User: How can a nanobody grip a stretch of beta strands where greasy side chains lie among charged and polar ones? My target is a bacterial sugar fermentation stimulation protein C-terminal domain-containing protein, possibly just one domain of it.

Target: MRELLCRGKNCTLVENGIALFPDAVTARGLKHLVDFQQEIKGGHRAVMFYLIQRMDAEVFSPADMIDSAYSMELRKAVDNGLEILAYDVYLDLNKIYLNRKLPVRL

Starting nanobody: QVQLAETGGGLVQPGGARTLSCAASESIFDLSGTGWYRQAPGKPRELVAEILSNDYTYYGDSLKGRFTISRDNAANTVNLQMNNLAPEDTALYYCNAISITPEGIYIYWGQGTQVTVSS

A model of the two together, with the target as the first chain:
């Protein structure tokens, strides 16, 4: 049975209706993408959740102008089988709720 | 932790209708989202429909108007009504669920139920 590996990223940056991650260069985020690709080579499924902490986004994209290394590695990871999901969210009673699914534009 | 079981698959003639049902081992209202995906042989898995805990629904682009997702509280199931089926709808249909907890984000999948639309 293939194991499903999930990791969530909180996303608070929105420009012109585009939710963007990261909001600063992220060596840790890059490492997670590299690690996911190794797990996928090992026969596992991997999913990256982008949790958009804003209600004014129409689409999610990697932040090319902030961290080009992350953006390139994300596209490579998707080509290698990483699944991406993006949702905007809201908080109620200390719980995170999914509001709606956002399209992903790589 | 969350077990999902799909039923309702089988052979259908073109133009026919079918309802898929997904039973959950936990209350579907305690899950962040539930939905249906499908995968035809040699093709990537694609979204069919999803319903979130706030009753927001959305559908894959190619499926608008023919498929309807709903929840049945008494049965604790997520149902997919499929109408006007065509051979291109032939696929393995998976129920899924999303749970968000302080410990992490979890996605659960059923084993899938085959829908085959004969030409």
């Amino acid at each position: 049975m293939r194991e499903l590996l999930c990791r969530g990223k909180n996303c608070t940056l929105v420009e012109n209706g585009i939710a963007l991650f990261p909001d600063a260069v992220t060596a840790r985020g890059l490492k997670h993408l590299v690690d996911f690709q190794q797990e996928i080579k090992g026969g596992h499924r991997a999913v990256m959740f982008y949790l958009i902490q804003r209600m004014d986004a129409e689409v999610f994209s990697p932040a090319d102008m902030i961290d080009s290394a992350y953006s390139m590695e994300l596209r490579k990871a998707v080509d290698n089988g990483l699944e991406i999901l993006a949702y905007d969210v809201y908080l109620d009673l200390n719980k995170i709720y999914l509001n709606r699914k956002l399209p992903v534009r790589l | 932790q969350v077990q999902l079981a799909e039923t309702g698959g089988g052979l259908v003639q073109p133009g026919g209708a079918r309802t898929l049902s997904c039973a959950a081992s936990e209350s579907i209202f305690d899950l962040s989202g539930t939905g249906w995906y499908r995968q035809a042989p040699g093709k990537p898995r694609e979204l069919v429909a999803e319903i979130l805990s706030n009753d927001y629904t959305y559908y894959g682009d190619s499926l608008k108007g023919r498929f309807t997702i709903s929840r049945d509280n008494a049965a604790n199931t997520v149902n997919l009504q499929m109408n006007n089926l065509a051979p291109e709808d032939t696929a393995l249909y998976y129920c899924n669920a999303i749970s968000i907890t302080p410990e992490g984000i979890y996605i659960y999948w059923g084993q899938g139920t085959q829908v085959t639309v004969s030409s």

Reply: It has to cover nonpolar surface while finding partners for the polar groups it takes out of water. Every structure and binding outcome here comes from prediction, and none is measured. Residues are numbered sequentially along each chain, without an antibody numbering scheme. Each variant is compared with the parent sequence, the best design up to that point.

User: What does I105K do in CDR3?

Reply: It is predicted to weaken binding greatly. The binder's Ile105 rests against the target's Phe49, and with lysine no reliable complex emerges. A charged tip is probably a poor substitute for hydrocarbon beside that ring.

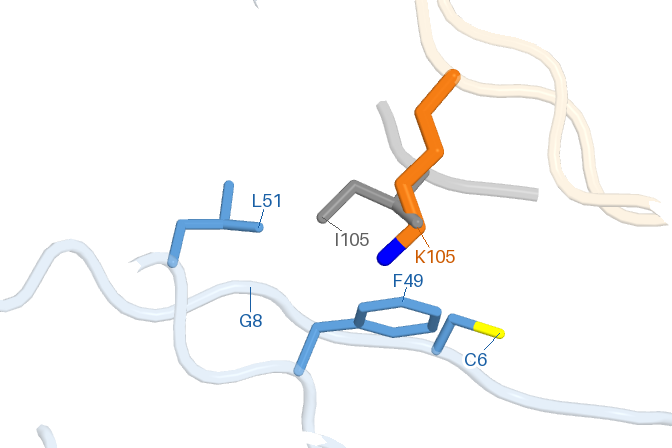
I105K is overlaid on the parent pose, with the old side chain gray, the new one orange, and target Cys6, Gly8, Phe49 and Leu51 blue. In every panel, a dashed line is a polar contact in that particular model; the discussion ignores those that don't recur across predictions.

User: And E50L, in CDR2?

Reply: Predicted binding falls sharply. The binder's Glu50 lies against the target's Tyr87 and hydrogen-bonds to it. Leucine cannot make that bond, which may be why the variant has no convincing placement.

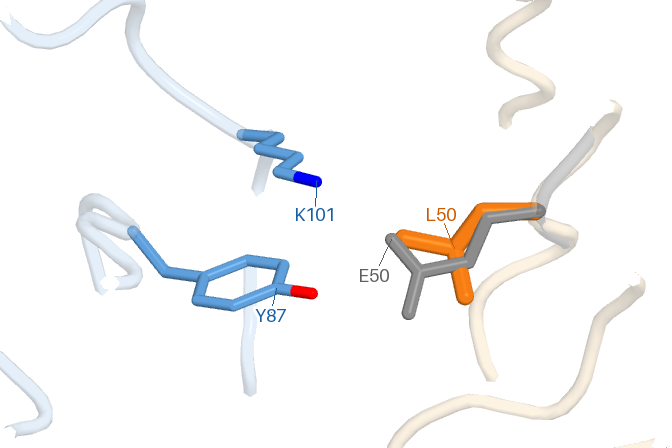
E50L is overlaid on the parent pose beside target Tyr87 and Lys101.

User: What about L52Y in CDR2 with I107D in CDR3?

Reply: The pair is predicted to weaken binding severely. In the parent sequence, Leu52 touches target Tyr87, Leu98 and Arg100, while Ile107 covers target Leu4, Cys6, Val47 and Phe49. The variant's docking is uncertain, and the effects of added bulk and added charge cannot be separated.

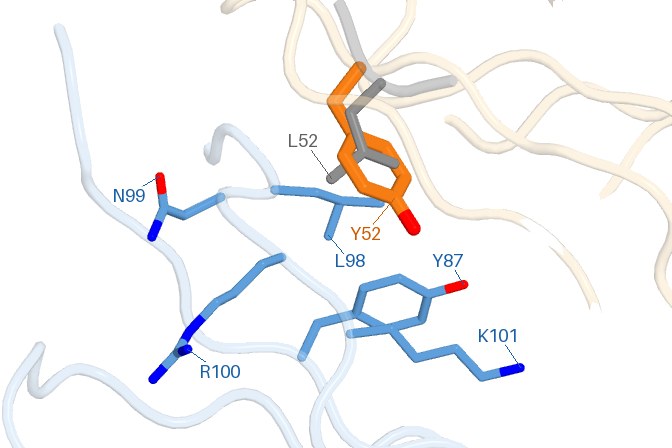
L52Y appears with target Tyr87, Leu98, Asn99, Arg100 and Lys101.

User: How does E50V fare?

Reply: It is expected to bind far more weakly, with no dependable pose. Valine is short and nonpolar, so it cannot reproduce glutamate's hydrogen bond to target Tyr87.

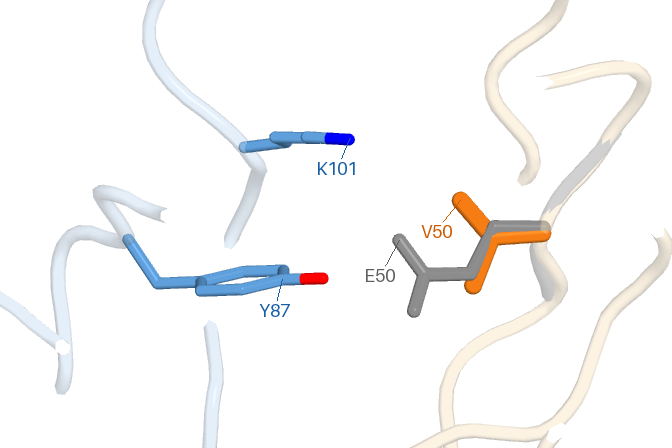
E50V is superimposed on the parent pose near target Tyr87 and Lys101.

User: And a ring there, E50F?

Reply: This too is predicted to weaken binding greatly. Phenylalanine could in principle stack with target Tyr87, yet no credible complex forms. Nonpolar side chains of different sizes all lose, suggesting that glutamate's carboxylate is what matters.

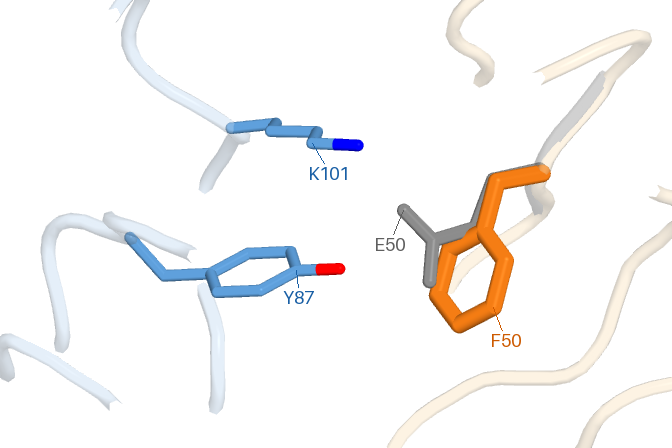
E50F is set on the parent pose beside target Tyr87 and Lys101.

User: What happens with D30S and S32N in CDR1?

Reply: Together they are predicted to strengthen binding, and both enter the parent sequence. The binder's Asn32 keeps serine's contact with target Leu98 and adds a hydrogen bond to the backbone of target Ile96, while binder Ile105 gains contact with target Cys6. Position 30 has no lasting contact before or after. The amide's longer reach is a plausible explanation, though neither edit is tested alone.

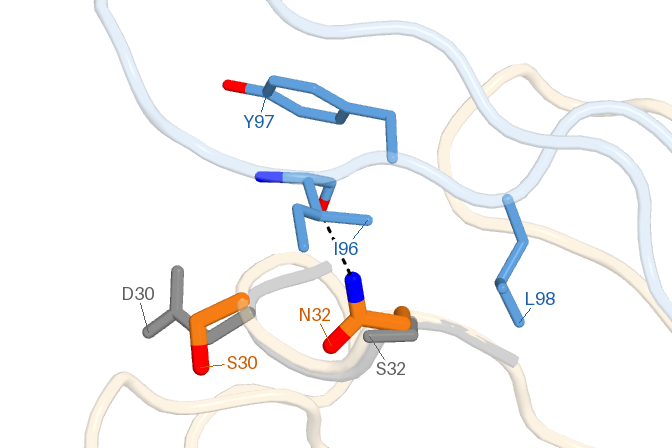
S32N and D30S are shown with target Ile96, Tyr97 and Leu98.

User: What about L52D with the CDR3 edit I98L?

Reply: Modelled binding becomes much weaker, and the nanobody cannot be placed reliably. In the current parent sequence, Leu52 meets target Leu98 and Asn99, and Ile98 meets target Phe49, Tyr87 and Leu98. Burying a charge or shifting a side-chain branch could each spoil that fit.

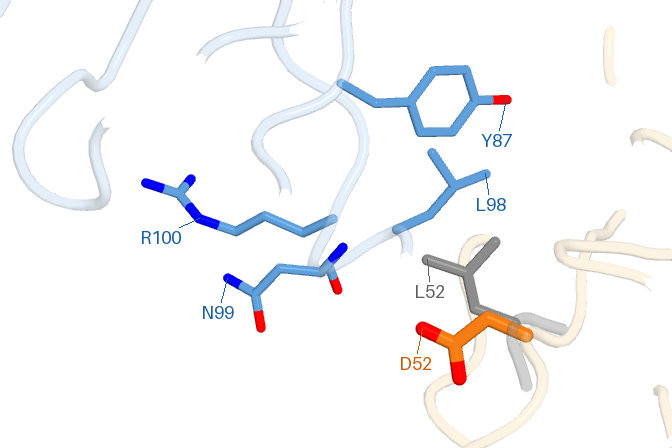
L52D is overlaid on the parent pose among target Tyr87, Leu98, Asn99 and Arg100.

User: And I98W by itself?

Reply: A large loss of binding is predicted. Isoleucine nestles among target Phe49, Tyr87 and Leu98, whereas tryptophan yields no trustworthy arrangement. The indole may simply be too big for the space.

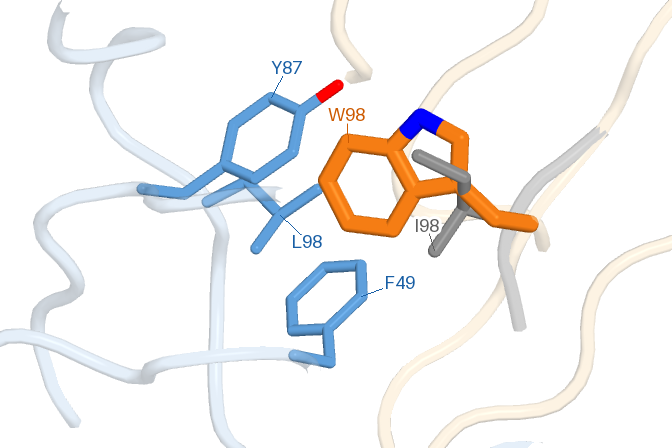
I98W is superimposed on the parent pose with target Phe49, Tyr87 and Leu98.

User: How do E50M and I107S do together?

Reply: They are predicted to weaken binding drastically, leaving no clear pose. Methionine lacks the carboxylate that bonds to target Tyr87, and serine offers less surface than isoleucine to target Leu4 and Phe49. This fits the other edits at position 50, but either change could contribute.

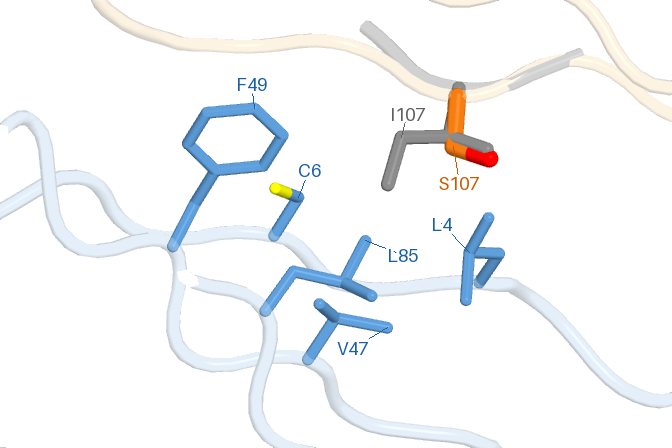
I107S is set on the parent pose near target Leu4, Cys6, Val47, Phe49 and Leu85.

User: What does I107E do alone?

Reply: It is predicted to strengthen binding and is carried forward. The binder's Glu107 still touches target Leu4 and Phe49, but gives up Cys6 and Val47. Binder Ile105 also trades target Cys6 for Arg7. These contacts do not readily explain the gain. Perhaps glutamate's methylenes provide enough packing while its charge suits the nearby target Arg45, although no salt bridge appears between them. The result also cautions against blaming position 107 for the earlier paired losses.

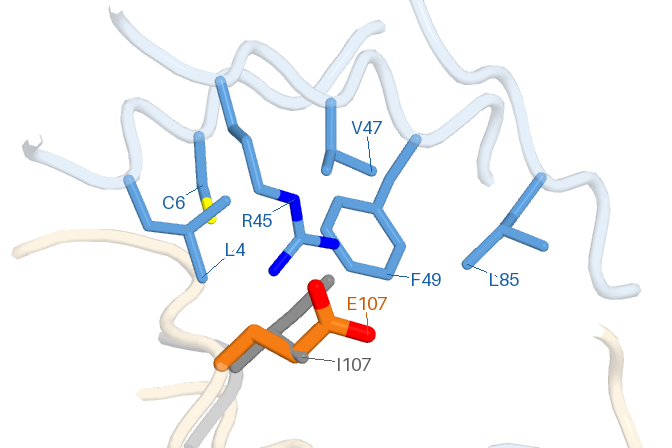
I107E appears with target Leu4, Cys6, Arg45, Val47, Phe49 and Leu85.

User: What about P102F in CDR3?

Reply: That edit is predicted to weaken binding. Proline has no consistent target contact, and phenylalanine reaches target Asn94 and Ile96, while binder Ile100 picks up target Leu51. However, binder Ile98 loses target Leu98, and binder Ile105 loses target Arg7 and Leu51. Proline restricts the backbone, so it may hold the loop in a shape that serves its neighbours.

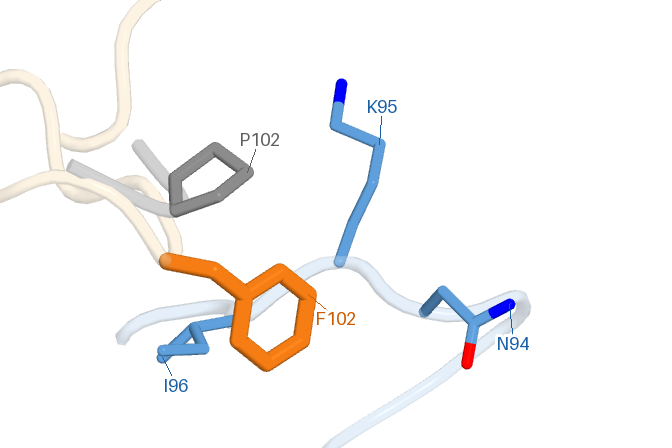
P102F is shown beside target Asn94, Lys95 and Ile96.

User: And Y56M with Y58I, in CDR2?

Reply: Expected binding is far weaker. The binder's Tyr56 leans on target Arg100, whereas methionine only grazes target Asn99. Ile58 retains tyrosine's contact with target Lys101, but a salt bridge between the binder's framework Arg45 and target Glu83 disappears. That suggests a wider shift in the interface, which cannot be assigned to either edit.

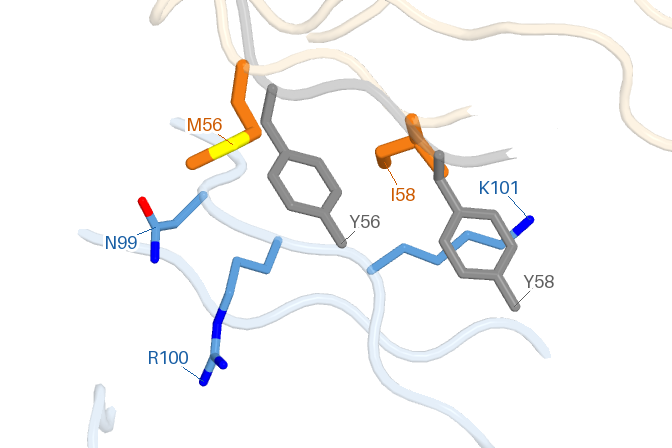
Y56M and Y58I appear with target Asn99, Arg100 and Lys101.

User: What comes of S53A in CDR2 with E107F?

Reply: The combination is predicted to weaken binding. Ala53 loses serine's faint contact with target Tyr97. Phe107 keeps target Leu4 and Phe49 and adds Cys6 and Leu85, and binder Arg45, Tyr56 and Tyr58 gain packing too. Against that, the salt bridge to target Glu83 goes, as does binder Ile105's contact with target Arg7. Extra packing may not repay the lost polar interactions, though the two edits remain entangled.

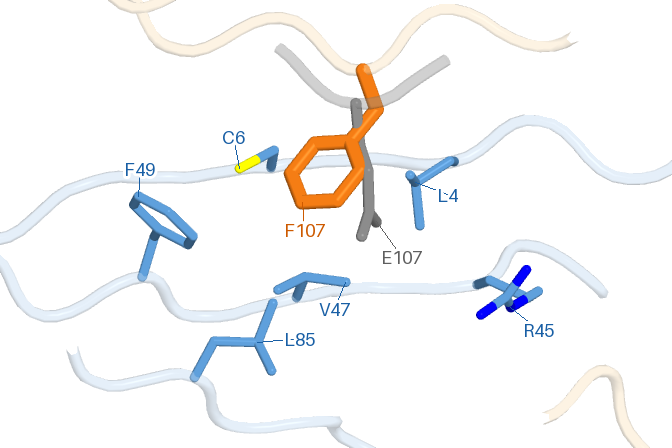
E107F is drawn among target Leu4, Cys6, Arg45, Val47, Phe49 and Leu85.

User: How about G33D in CDR1?

Reply: Binding is predicted to drop steeply. The binder's Gly33 makes no persistent contact, yet aspartate leaves the complex without a reliable pose. There is probably little room for a side chain near target Tyr87 and Leu98, or the loop may need glycine's backbone freedom.

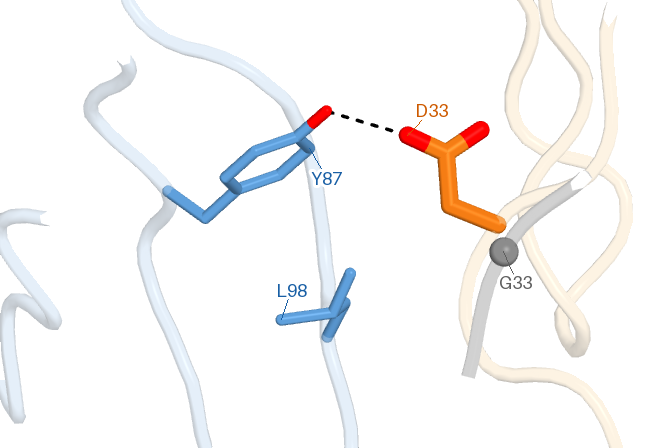
G33D is shown near target Tyr87 and Leu98.

User: What does Y56N do?

Reply: This edit is predicted to strengthen binding, so it joins the parent sequence. Tyrosine's packing against target Arg100 gives way to a hydrogen bond from Asn56 to the backbone of target Asn99. Binder Tyr58 now lies against Arg100 and bonds to the backbone of target Lys101, although binder Ile105 loses target Arg7. A short amide seems to suit this backbone while letting the neighbouring ring settle in. The earlier variant with Met56 and Ile58 has neither the amide nor the ring.

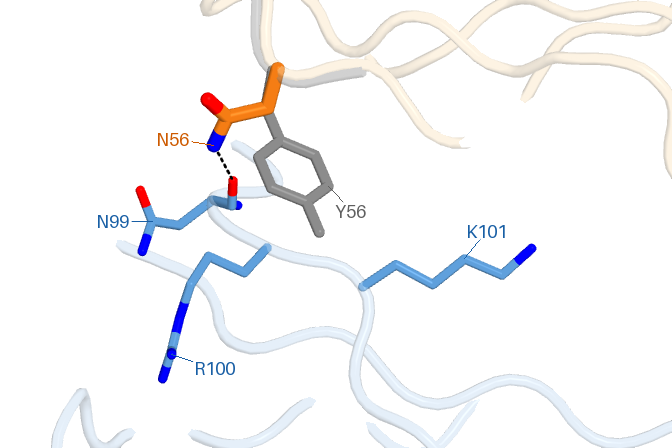
Y56N appears beside target Asn99, Arg100 and Lys101.

User: And G33P?

Reply: It is predicted to weaken binding greatly. Proline presses on target Leu98, which glycine only brushes in this parent sequence. Binder Ile105 gains target Cys6, and binder Glu107 forms a salt bridge with target Arg45. But binder Asn32 loses its bond to target Ile96, binder Ile98 leaves target Tyr87, and the bridge to target Glu83 breaks. As with aspartate, replacing glycine appears to disturb how the nanobody sits.

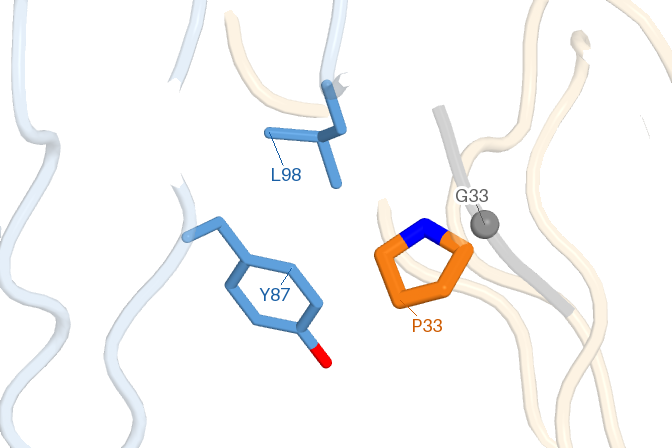
G33P is drawn with target Tyr87 and Leu98.

User: What about I100K in CDR3?

Reply: Computed binding is much weaker. The binder's Ile100 lies on target Ile96 and Leu98, while lysine keeps Ile96 and exchanges Leu98 for Leu51. Those partners are all nonpolar, so they probably offer little compensation for drawing a charge out of water.

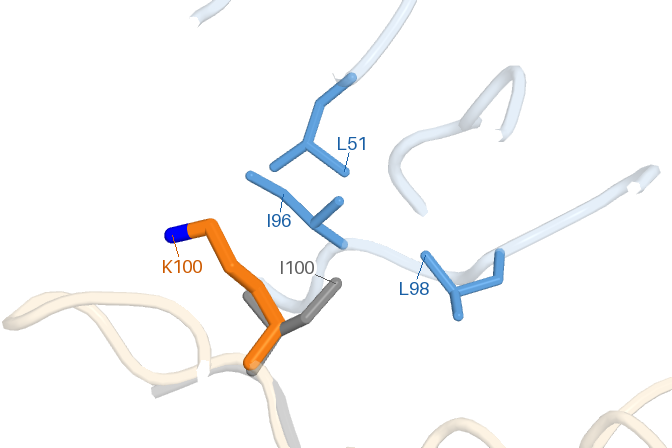
I100K is shown among target Leu51, Ile96 and Leu98.

User: Which design comes out best overall?

Reply: The one carrying D30S, S32N, Y56N and I107E. It is predicted to bind far more strongly than the starting nanobody, and its interface is modelled with confidence.

Final nanobody: QVQLAETGGGLVQPGGARTLSCAASESIFSLNGTGWYRQAPGKPRELVAEILSNDNTYYGDSLKGRFTISRDNAANTVNLQMNNLAPEDTALYYCNAISITPEGIYEYWGQGTQVTVSS

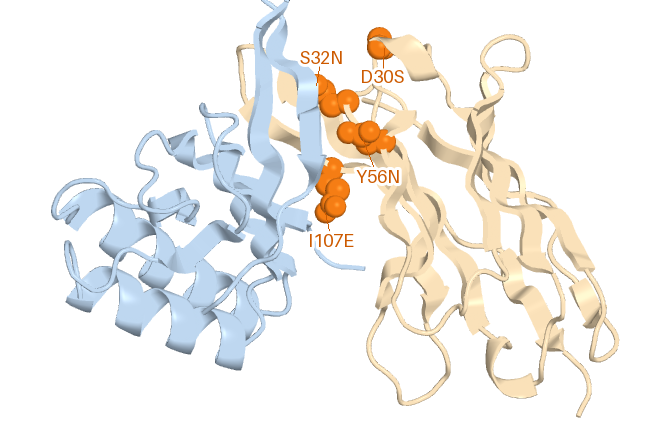
The whole final complex shows the target in pale blue and the binder in pale orange, with side chains that differ from the start as orange spheres.

User: So what does this target want from a binder?

Reply: The predictions favor a nonpolar centre bordered by well-placed polar groups. In CDR3, Ile98, Ile100 and Ile105 together cover target Phe49, Leu51, Tyr87, Ile96 and Leu98, with help from Leu52 in CDR2. At binder position 107, glutamate is preferred to isoleucine and still touches target Leu4 and Phe49.

Around that centre, they favor short amides that reach the target's backbone: binder Asn32 to Ile96, and binder Asn54 and Asn56 to Asn99. Binder Tyr58 supplies both packing and a backbone bond at target Lys101. Position 50 appears to need its glutamate, which in the final design bonds to target Tyr87 and forms a salt bridge with Lys101, while framework Arg45 pairs with target Glu83.

The predictions disfavor nonpolar replacements at binder position 50, lysine at 100 or 105, and tryptophan at 98. They also favor keeping Gly33 and Pro102, which hardly contact the target but probably let their neighbours fit against it.